# Reading the interface of a minibinder, substitution by substitution

The target is molybdopterin-guanine dinucleotide biosynthesis protein B from Marinilabiliaceae.

Target sequence: MNYYPNILLIAGNGRNVGKTTLACRVIAQLAKTTEVYAVKISSHFHVLDKEADILMETSDCCIVNETLDSSKDSSRMLKAGATTVFYVQCKNEHLPVMFEQLRQLLPMDKPLIIESGGLYNILEPSIFYYIRGKDTSKEKLVREGRSRINVTPDEAAGLDIEKIAFINGGITKTKQS

Starting binder sequence: PDEERLERLEALKAFLRLFLKPSRDNGGEELEAFLKELASAKDVEDVQEILRRFLEFRRARRRAR

Predicted starting complex, target first:
């Protein structure tokens, strides 16, 4: 399993547990000092807006170049300061191939913030925040691992994001100086 | 070495030529301009900067404002 020091992943066990809000806080913090890239991956295929800027499309995957005027949650990532945001629709079994394609579209020497639970099963990021709300009926099958940090929605909202930095090609949490 | 870097650069260019779809808005003129710039790129960093500007151009749509 490959390690990617530039990647921070975020997932959770339901809608509205604060995933995109946390992603936007991380993006805004890192964007103070460097270009930041972001991706939101859905394992479900929804009808795309007619105005969607489709960069790549196969029967298994779709990669969309997000816009500021999109109705999707991923447009919030652009508003938070990301240089480029991709919205991706891809079934979990195709994530390894899709991620290789995604790597060709993004600089891997810049921070990459991804909203995806499925990627944690195929790669090791620097940090993975898993936001676990009270309703566990939608719990995802996501592996345990050293970069995984389980938080409640309240804990996620209170994370000290100002301690997150991009240093020597990696996203890291700085210690109290 | 230099040979590995050149192979990686050419593989990236070939991937981008093969997989990127043209914009629906203008018959693909922005993609053709991008591919012309891509041919002149000397390293991966050049490609990444050209690609960044291309993606910004595609998402900046005056009539959609």
């Amino acid at each position: 399993m490959n390690y990617y020091p530039n990647i921070l992943l975020i997932a959770g066990n339901g809608r509205n547990v604060g995933k995109t809000t946390l992603a936007c806080r991380v993006i805004a913090q890192l964007a103070k000092t460097t270009e930041v890239y972001a991706v939101k991956i859905s394992s479900h295929f929804h009808v795309l807006d007619k105005e969607a800027d489709i960069l790549m499309e196969t029967s298994d995957c779709c990669i969309v170049n997000e816009t500021l005027d999109s109705s999707k949650d991923s447009s919030r990532m652009l508003k938070a300061g990301a240089t480029t945001v991709f919205y991706v629709q891809c079934k979990n079994e195709h994530l390894p191939v899709m991620f290789e394609q995604l790597r060709q579209l993004l600089p891997m020497d810049k921070p990459l913030i991804i909203e995806s639970g499925g990627l944690y099963n195929i790669l090791e990021p620097s940090i993975f925040y898993y936001i676990r709300g009270k309703d566990t009926s939608k719990e995802k099958l996501v592996r345990e691992g050293r970069s995984r940090i389980n938080v409640t929605p309240d804990e996620a909202a209170g994370l000290d994001i100002e301690k997150i930095a991009f240093i020597n090609g990696g996203i890291t949490k700085t210690k109290q100086s | 070495p230099d040979e590995e870097r050149l192979e990686r650069l050419e593989a990236l260019k070939a991937f981008l030529r093969l997989f990127l779809k043209p914009s629906r808005d203008n018959g693909g003129e922005e993609l053709e301009a991008f591919l012309k710039e891509l041919a002149s790129a000397k390293d991966v960093e050049d490609v990444q900067e050209i690609l960044r500007r291309f993606l910004e151009f595609r998402r900046a749509r005056r009539r959609a404002r």

Every structure and binding outcome here is a computed prediction, not a measurement.

## Helix 3 and the binder's ends

Q: Binder Arg52, in helix 3, rests against target Thr83. Would an Arg52→Tyr design bind better or worse than its parent, the starting sequence?

A: Worse, by prediction, so the parent stays. The tyrosine reaches target Tyr37, Thr84, Leu105, Leu106 and Pro107 and hydrogen-bonds to the Leu105 backbone. However, binder Leu55 stops packing against target Asn65, and binder Arg59 leaves target Thr67. These losses may outweigh the ring's gains.

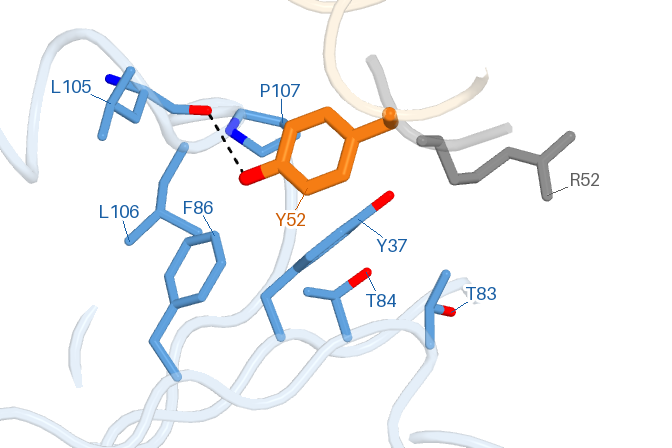
Arg52→Tyr, with the old side chain gray, the new one orange, and target residues including Tyr37, Thr83 and Leu105 blue. In every panel, a dashed line is a polar contact in that particular model; a bond that most other predictions lack is treated as absent in the text.

Q: Binder loop residue Arg24 hydrogen-bonds to the backbone of target Lys50, binder Arg52 meets target Thr83, and binder Leu55 lies against target Leu55, Asn65 and Phe86. Would skipping Arg24→Tyr/Arg52→Met/Leu55→Arg mean missing a better binder?

A: No, predicted binding declines sharply. No reliable bound arrangement emerges. A charge on the largely hydrophobic face of the target's strands is a plausible cause, though the substitutions cannot be separated.

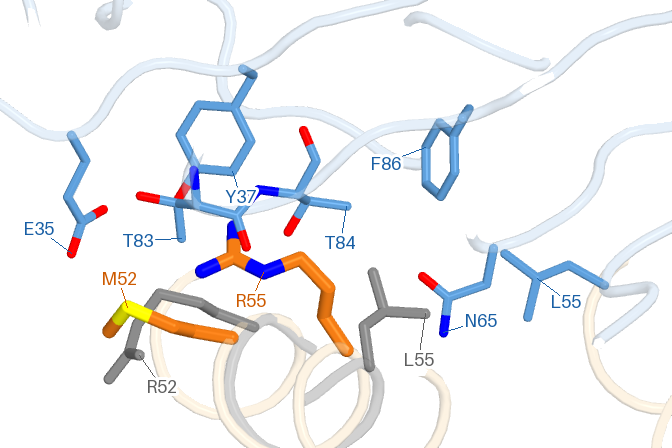
Leu55→Arg and Arg52→Met overlaid on the parent's pose, near target Tyr37, Leu55, Asn65 and Phe86.

Q: In helix 3, binder Gln48 touches target Pro107, binder Leu55 covers that same strand face, and binder Arg61 has no steady partner. Suppose Gln48→Gly/Leu55→Glu/Arg61→Asn were present. Would this be a poorer binder?

A: Yes, a far poorer one is predicted, and its position on the target is uncertain. Both charges tried at binder position 55 accompany large losses, which suggests a need for a hydrophobic side chain. Glycine could also weaken the helix.

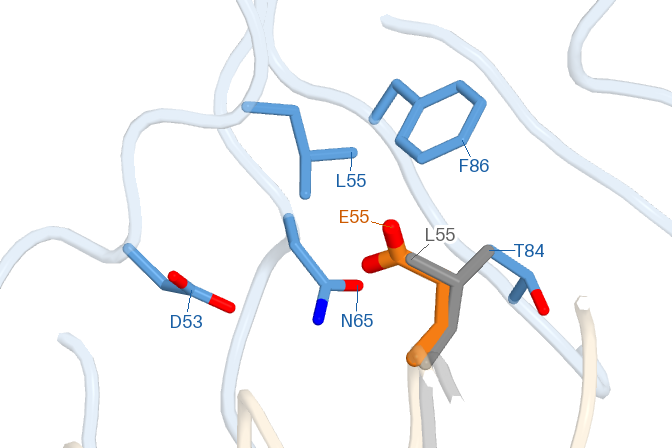
Leu55→Glu overlaid on the parent's pose, near target Asp53, Leu55, Asn65 and Phe86.

Q: Neither Arg8 in the binder's helix 1 nor Arg65 at its C-terminus keeps a steady target contact. Does Arg8→Gln/Arg65→Pro hurt binding?

A: No, it is predicted to help, and this design becomes the parent. Neither new residue engages the target steadily, so the contacts do not explain the gain.

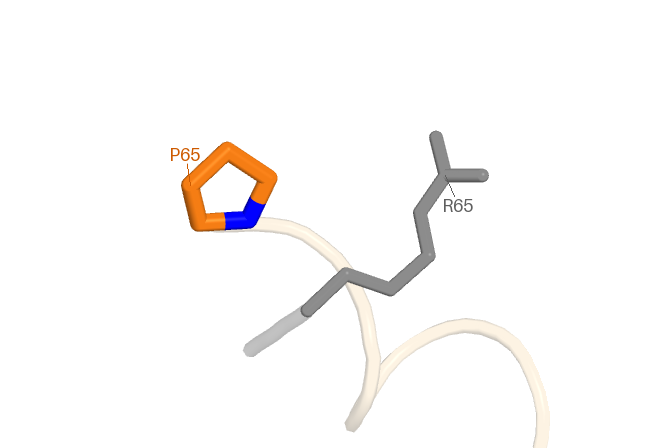
Arg65→Pro, with the earlier binder overlaid on the new pose and no target residue near enough to draw.

## Hydrophobic contacts and the loop after helix 1

Q: Binder Phe19, in helix 1, leans on target Met56. Is binding preserved, improved or reduced following Phe19→Leu?

A: Reduced, according to the prediction. Leucine still touches target Met56, but it probably covers the methionine less well than the broad aromatic ring does. The parent keeps its phenylalanine.

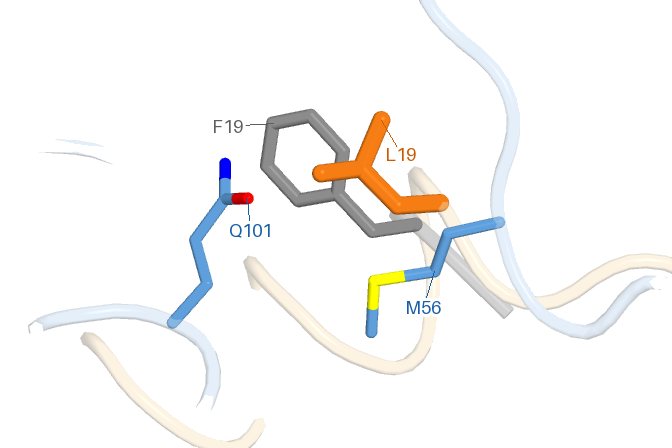
Phe19→Leu beside target Met56 and Gln101.

Q: Binder Leu51, in helix 3, sits against Leu105 on a target helix. For binding, is Leu51→Glu an upgrade or a downgrade?

A: A large predicted downgrade, with no dependable placement on the target. Because this substitution comes alone, the effect belongs to position 51. Burying a carboxylate against leucine would strip away its water without offering a polar partner, which likely explains the loss.

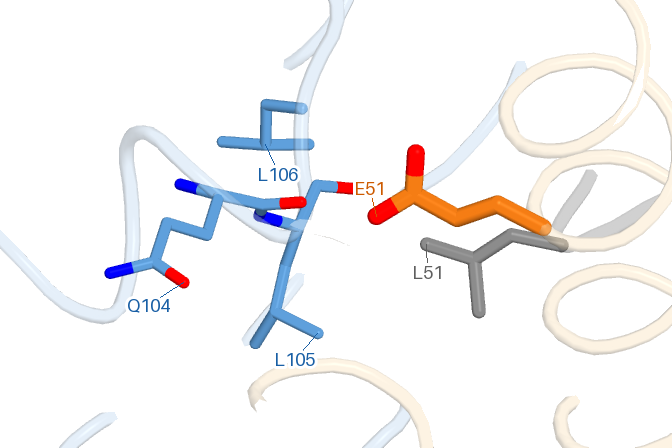
Leu51→Glu overlaid on the parent's pose, near target Gln104, Leu105 and Leu106.

Q: Binder Leu12, in helix 1, touches target Gln104, while binder Leu20, in the following loop, touches target Leu55. Would Leu12→Val/Leu20→Val bind better or worse than the parent?

A: Worse, as modelled. Both valines keep those partners, and binder Gln48 gains a hydrogen bond to the backbone of target Gln104. But binder Arg58 and Arg59 no longer pack against target Asp53 and Glu66, respectively. The shorter side chains may change how the binder settles, at a cost to the end of helix 3.

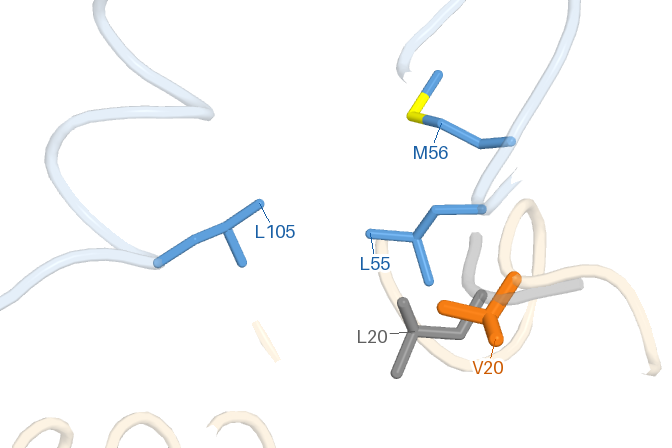
Leu20→Val beside target Leu55, Met56 and Leu105.

Q: Binder Gln48 and Arg52 contact the target loop residues Pro107 and Thr83, respectively. Would leaving out Gln48→Leu/Arg52→Tyr mean overlooking a better binder?

A: No, computed binding falls steeply, and the complex has no trustworthy arrangement. Tyrosine alone is already unfavorable in the starting design. Losing the polar amide at binder position 48 may add to the damage.

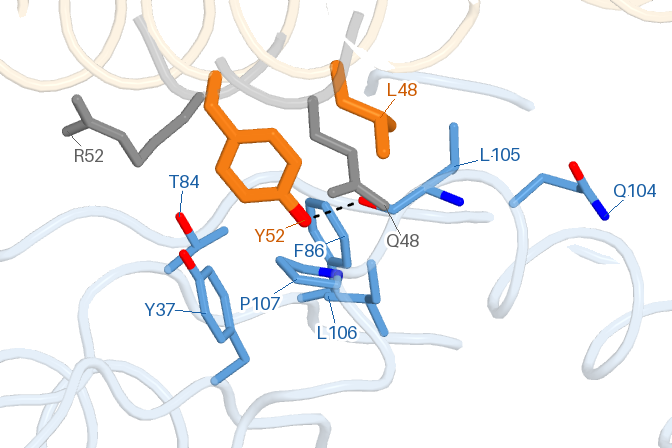
Gln48→Leu/Arg52→Tyr with target Tyr37, Thr84, Leu105 and Pro107.

Q: Binder loop residue Lys21 lies against target Leu55, shares a backbone hydrogen bond with it, and forms a salt bridge with target Glu57. With Lys21→Trp present, would the design become a poorer binder?

A: Yes, a much poorer one in the prediction, which finds no convincing way to seat it. Tryptophan cannot form the salt bridge, and its bulk might also keep the two backbones apart.

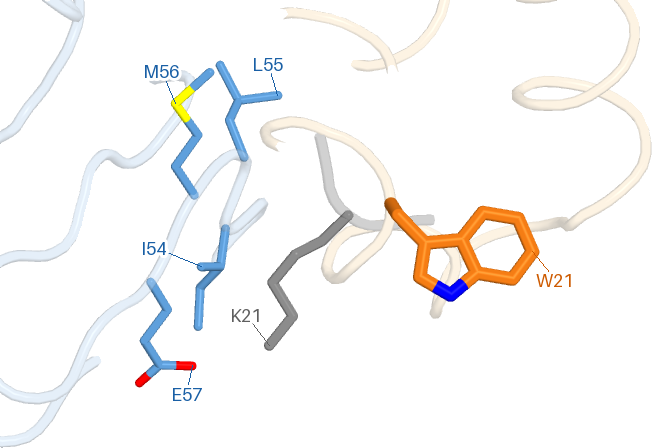
Lys21→Trp overlaid on the parent's pose, near target Leu55, Met56 and Glu57.

## Helix 1 and the salt bridges

Q: Binder Phe15, in helix 1, contacts target Met56, Gln101 and Gln104. Does Phe15→Asn hurt binding?

A: No, it helps in the model, and this design is the new parent. Asparagine gives up target Met56, stays against Gln104 and hydrogen-bonds to both glutamines. In this pose the position faces a fairly polar part of the target helix, which plausibly suits a small amide.

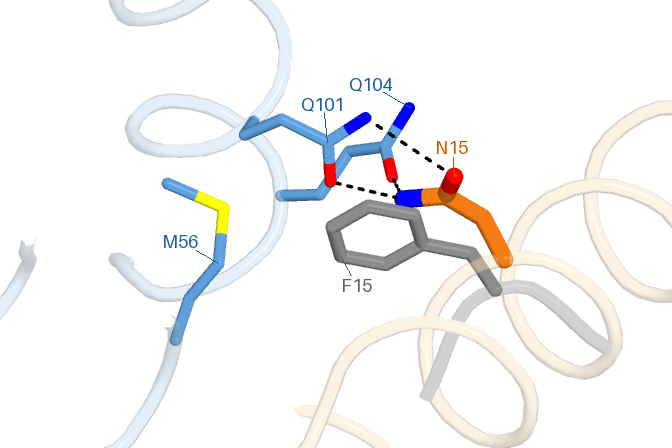
Phe15→Asn beside target Met56, Gln101 and Gln104.

Q: Binder Lys21 pairs with target Glu57. Binder Arg58, in helix 3, pairs with target Asp53 and hydrogen-bonds to the backbone of target Ile54. Does Lys21→Leu/Arg58→Asn leave binding preserved, improved or reduced?

A: Greatly reduced, by prediction, with no well-defined complex. Both substitutions remove a positive charge facing an acidic target residue, so lost salt bridges are a reasonable explanation, although each one's share is unknown.

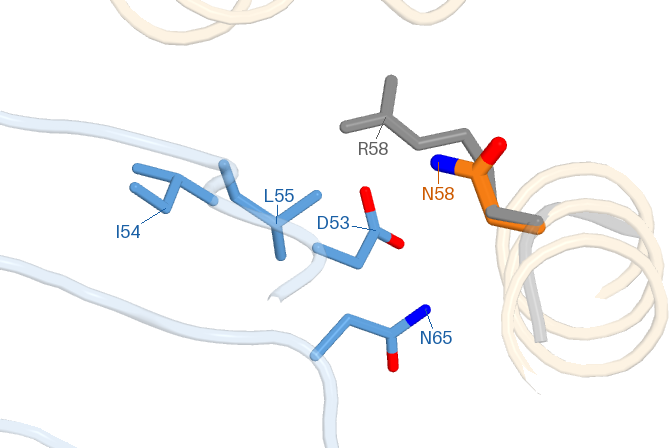
Arg58→Asn overlaid on the parent's pose, near target Asp53, Ile54 and Asn65.

Q: In the binder's helix 1, Ala11 has no steady contact, Leu12 touches target Gln104, and Asn15 hydrogen-bonds to target Gln101 and Gln104. Is Ala11→Glu/Leu12→Ser/Asn15→Phe an upgrade or a downgrade?

A: A predicted upgrade, and all three substitutions are carried forward. Binder Glu11 and Ser12 only graze the target, but the restored Phe15 now nestles among target Met56, Ile63, Gln101, Leu102 and Leu105. Binder Leu16, Leu18 and Phe19 gain contacts with target Leu105, Met56 and Leu55, respectively, while binder Leu20 and Lys21 let go of target Leu55.

Perhaps the smaller residue at position 12 lets the ring reach a more hydrophobic site, though no design isolates that effect. This would explain why asparagine is favored in one setting and phenylalanine does well in another.

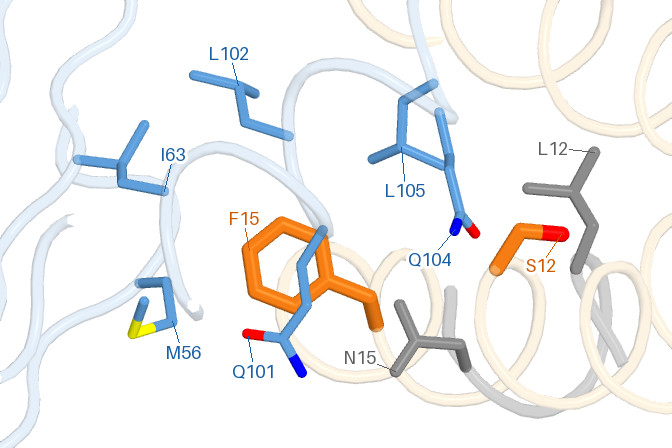
Asn15→Phe and Leu12→Ser with target Met56, Ile63, Leu102, Gln104 and Leu105.

## Between the target's strands and helix

Q: Binder Glu11 and, in helix 3, Val44 just brush target Gln104, while binder Arg59 skims target Asn65, Thr83 and Thr84. Would Glu11→Leu/Val44→Tyr/Arg59→His bind better or worse than the parent?

A: Far worse, as computed. The binder shifts, its His59 meets target Leu68 and Leu78, and its Leu11 and Tyr44 find no steady partner. Despite some gains elsewhere, binder Phe15 loses target Ile63, Leu102 and Leu105. Changes at the rim apparently can unseat the center of an interface.

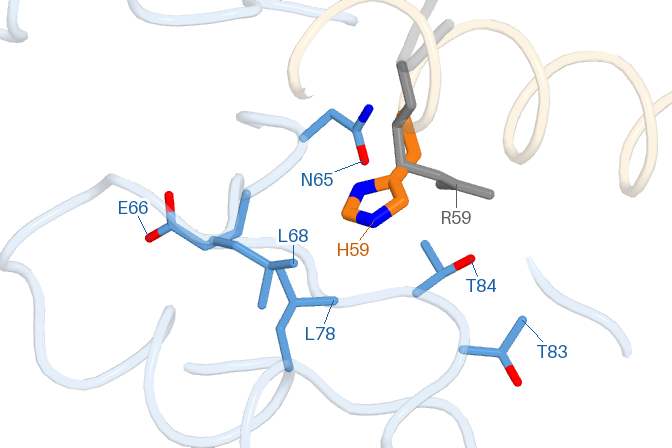
Arg59→His with target Asn65, Leu68, Leu78 and Thr83.

Q: Binder Phe19 now contacts target Leu55, Met56, Ile63 and Leu105, while binder loop residue Pro22 has no steady partner. Would dropping Phe19→Leu/Pro22→Gln mean missing a better binder?

A: No, binding is expected to decline greatly. Binder Gln22 reaches target Met56, but binder Leu19 misses target Ile63, binder Phe15 loses target Ile63 and Leu102, and binder Leu16 leaves target Leu105. Shallower packing seems the likely cost, and removing proline may also loosen the loop.

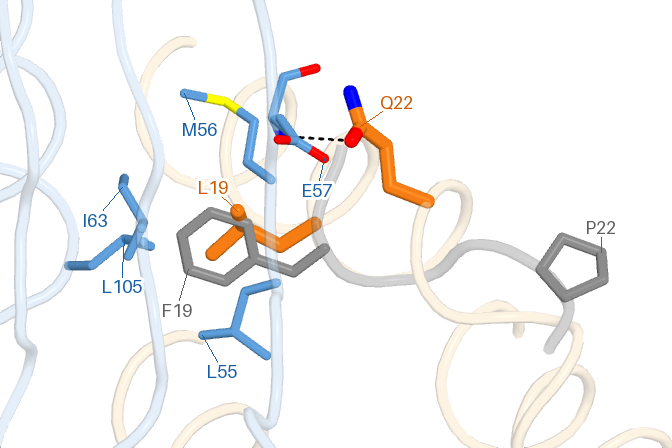
Phe19→Leu/Pro22→Gln beside target Leu55, Met56, Ile63 and Leu105.

Q: Binder Ser12 lightly touches target Gln104 and Leu105, and binder Phe19 spans the hydrophobic patch between the target's strands and helix. Suppose the design carried Ser12→Pro/Phe19→Leu. Would it bind more poorly?

A: Yes, predicted binding is poorer. Binder Pro12 rests on target Gln104, and binder Leu19 keeps target Leu55 and Met56 but not Ile63 or Leu105. Binder Phe15 again loses target Ile63 and Leu102. Proline may strain the helix, but every design with Leu19 falls behind its parent, suggesting that the ring matters.

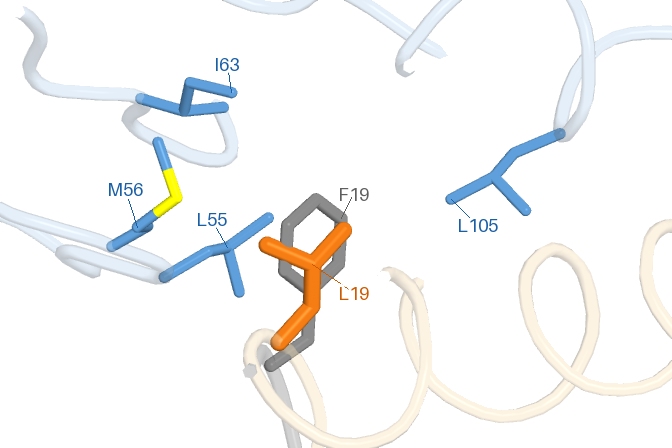
Phe19→Leu beside target Leu55, Met56, Ile63 and Leu105.

Q: Binder Phe15 fills the site around target Ile63 and Leu102, with binder Leu16 on target Leu105 and binder Leu18 on target Met56. Does Phe15→Trp/Leu16→Asp/Leu18→Ala hurt binding?

A: Yes, severely in the prediction, which cannot place the binder with any certainty. Tryptophan may be too large, aspartate brings charge to a hydrophobic contact, and alanine has little reach. Any of these could contribute.

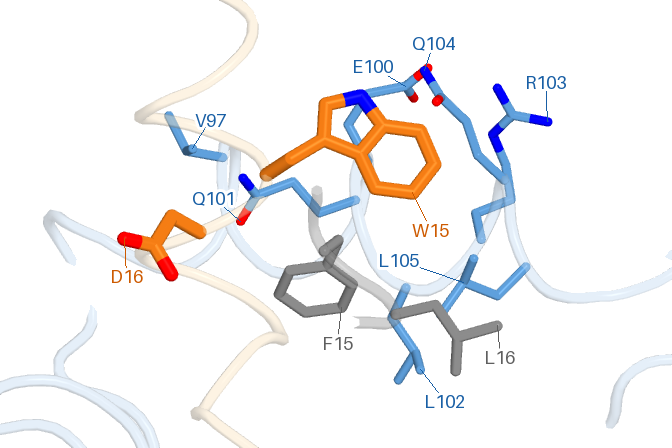
Phe15→Trp and Leu16→Asp overlaid on the parent's pose, near target Gln101, Leu102, Gln104 and Leu105.

Q: Binder Ser12 and Val44 make glancing contact with target Gln104, and binder Leu16 presses against target Leu105. Is binding preserved, improved or reduced after Ser12→Asp/Leu16→Thr/Val44→Phe?

A: Strongly reduced, by prediction, and no credible bound pose remains. A polar replacement for binder Leu16 again accompanies a large loss, although the new charge or the added bulk could also be responsible.

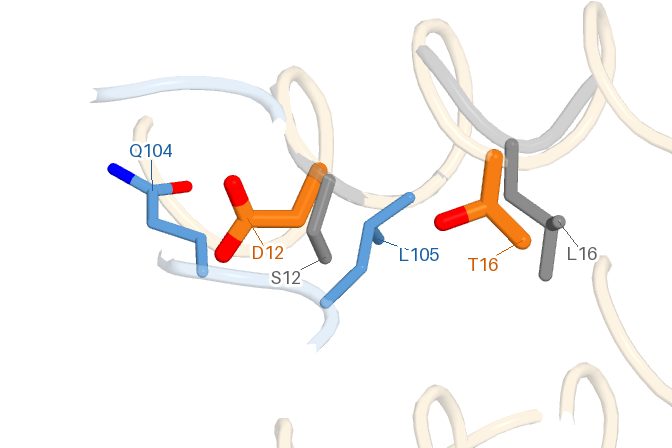
Ser12→Asp and Leu16→Thr overlaid on the parent's pose, near target Gln104 and Leu105.

## The whole interface

The best design carries Arg8→Gln/Ala11→Glu/Leu12→Ser/Arg65→Pro relative to the start. It is predicted to bind far better than the starting design, and its interface is modelled with confidence.

Final sequence: PDEERLEQLEESKAFLRLFLKPSRDNGGEELEAFLKELASAKDVEDVQEILRRFLEFRRARRRAP

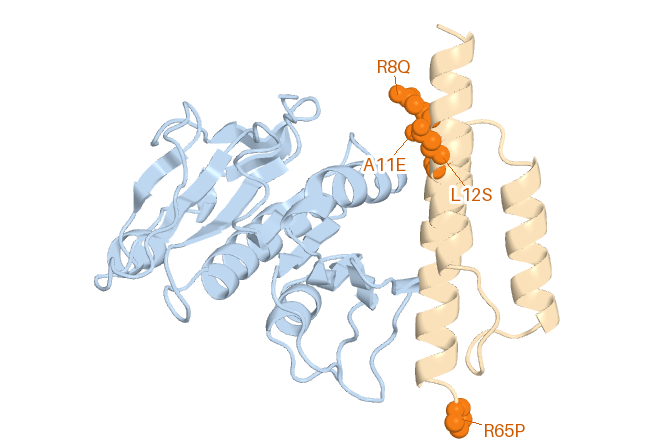
The final complex, with the target pale blue, the binder pale orange, and side chains that differ from the start as orange spheres.

The predictions favor a binder that covers the hydrophobic surface formed by target Leu55, Met56, Ile63, Phe86, Leu102 and Leu105. The binder's helix 1 does this with Phe15 and Phe19, supported by Leu16 and Leu18, and its helix 3 adds Leu51 and Leu55. Phenylalanine suits position 15 when it can reach deeply, possibly helped by a small residue at 12, whereas asparagine is favored when the position mainly faces the target's glutamines.

Around this center, the favored design uses long polar side chains. Binder Gln48 hydrogen-bonds to the backbone of target Gln104 and Leu106, binder Arg58 forms a salt bridge with target Asp53, and binder Arg62 hydrogen-bonds to the backbone of target Glu51.

The clearest binder substitutions to avoid, each tested alone, are leucine at 19, tryptophan at 21, glutamate at 51 and tyrosine at 52. With less certainty, because they come only in combinations, the predictions also disfavor charge at binder position 55, polar residues at 16 and aromatic bulk at 44.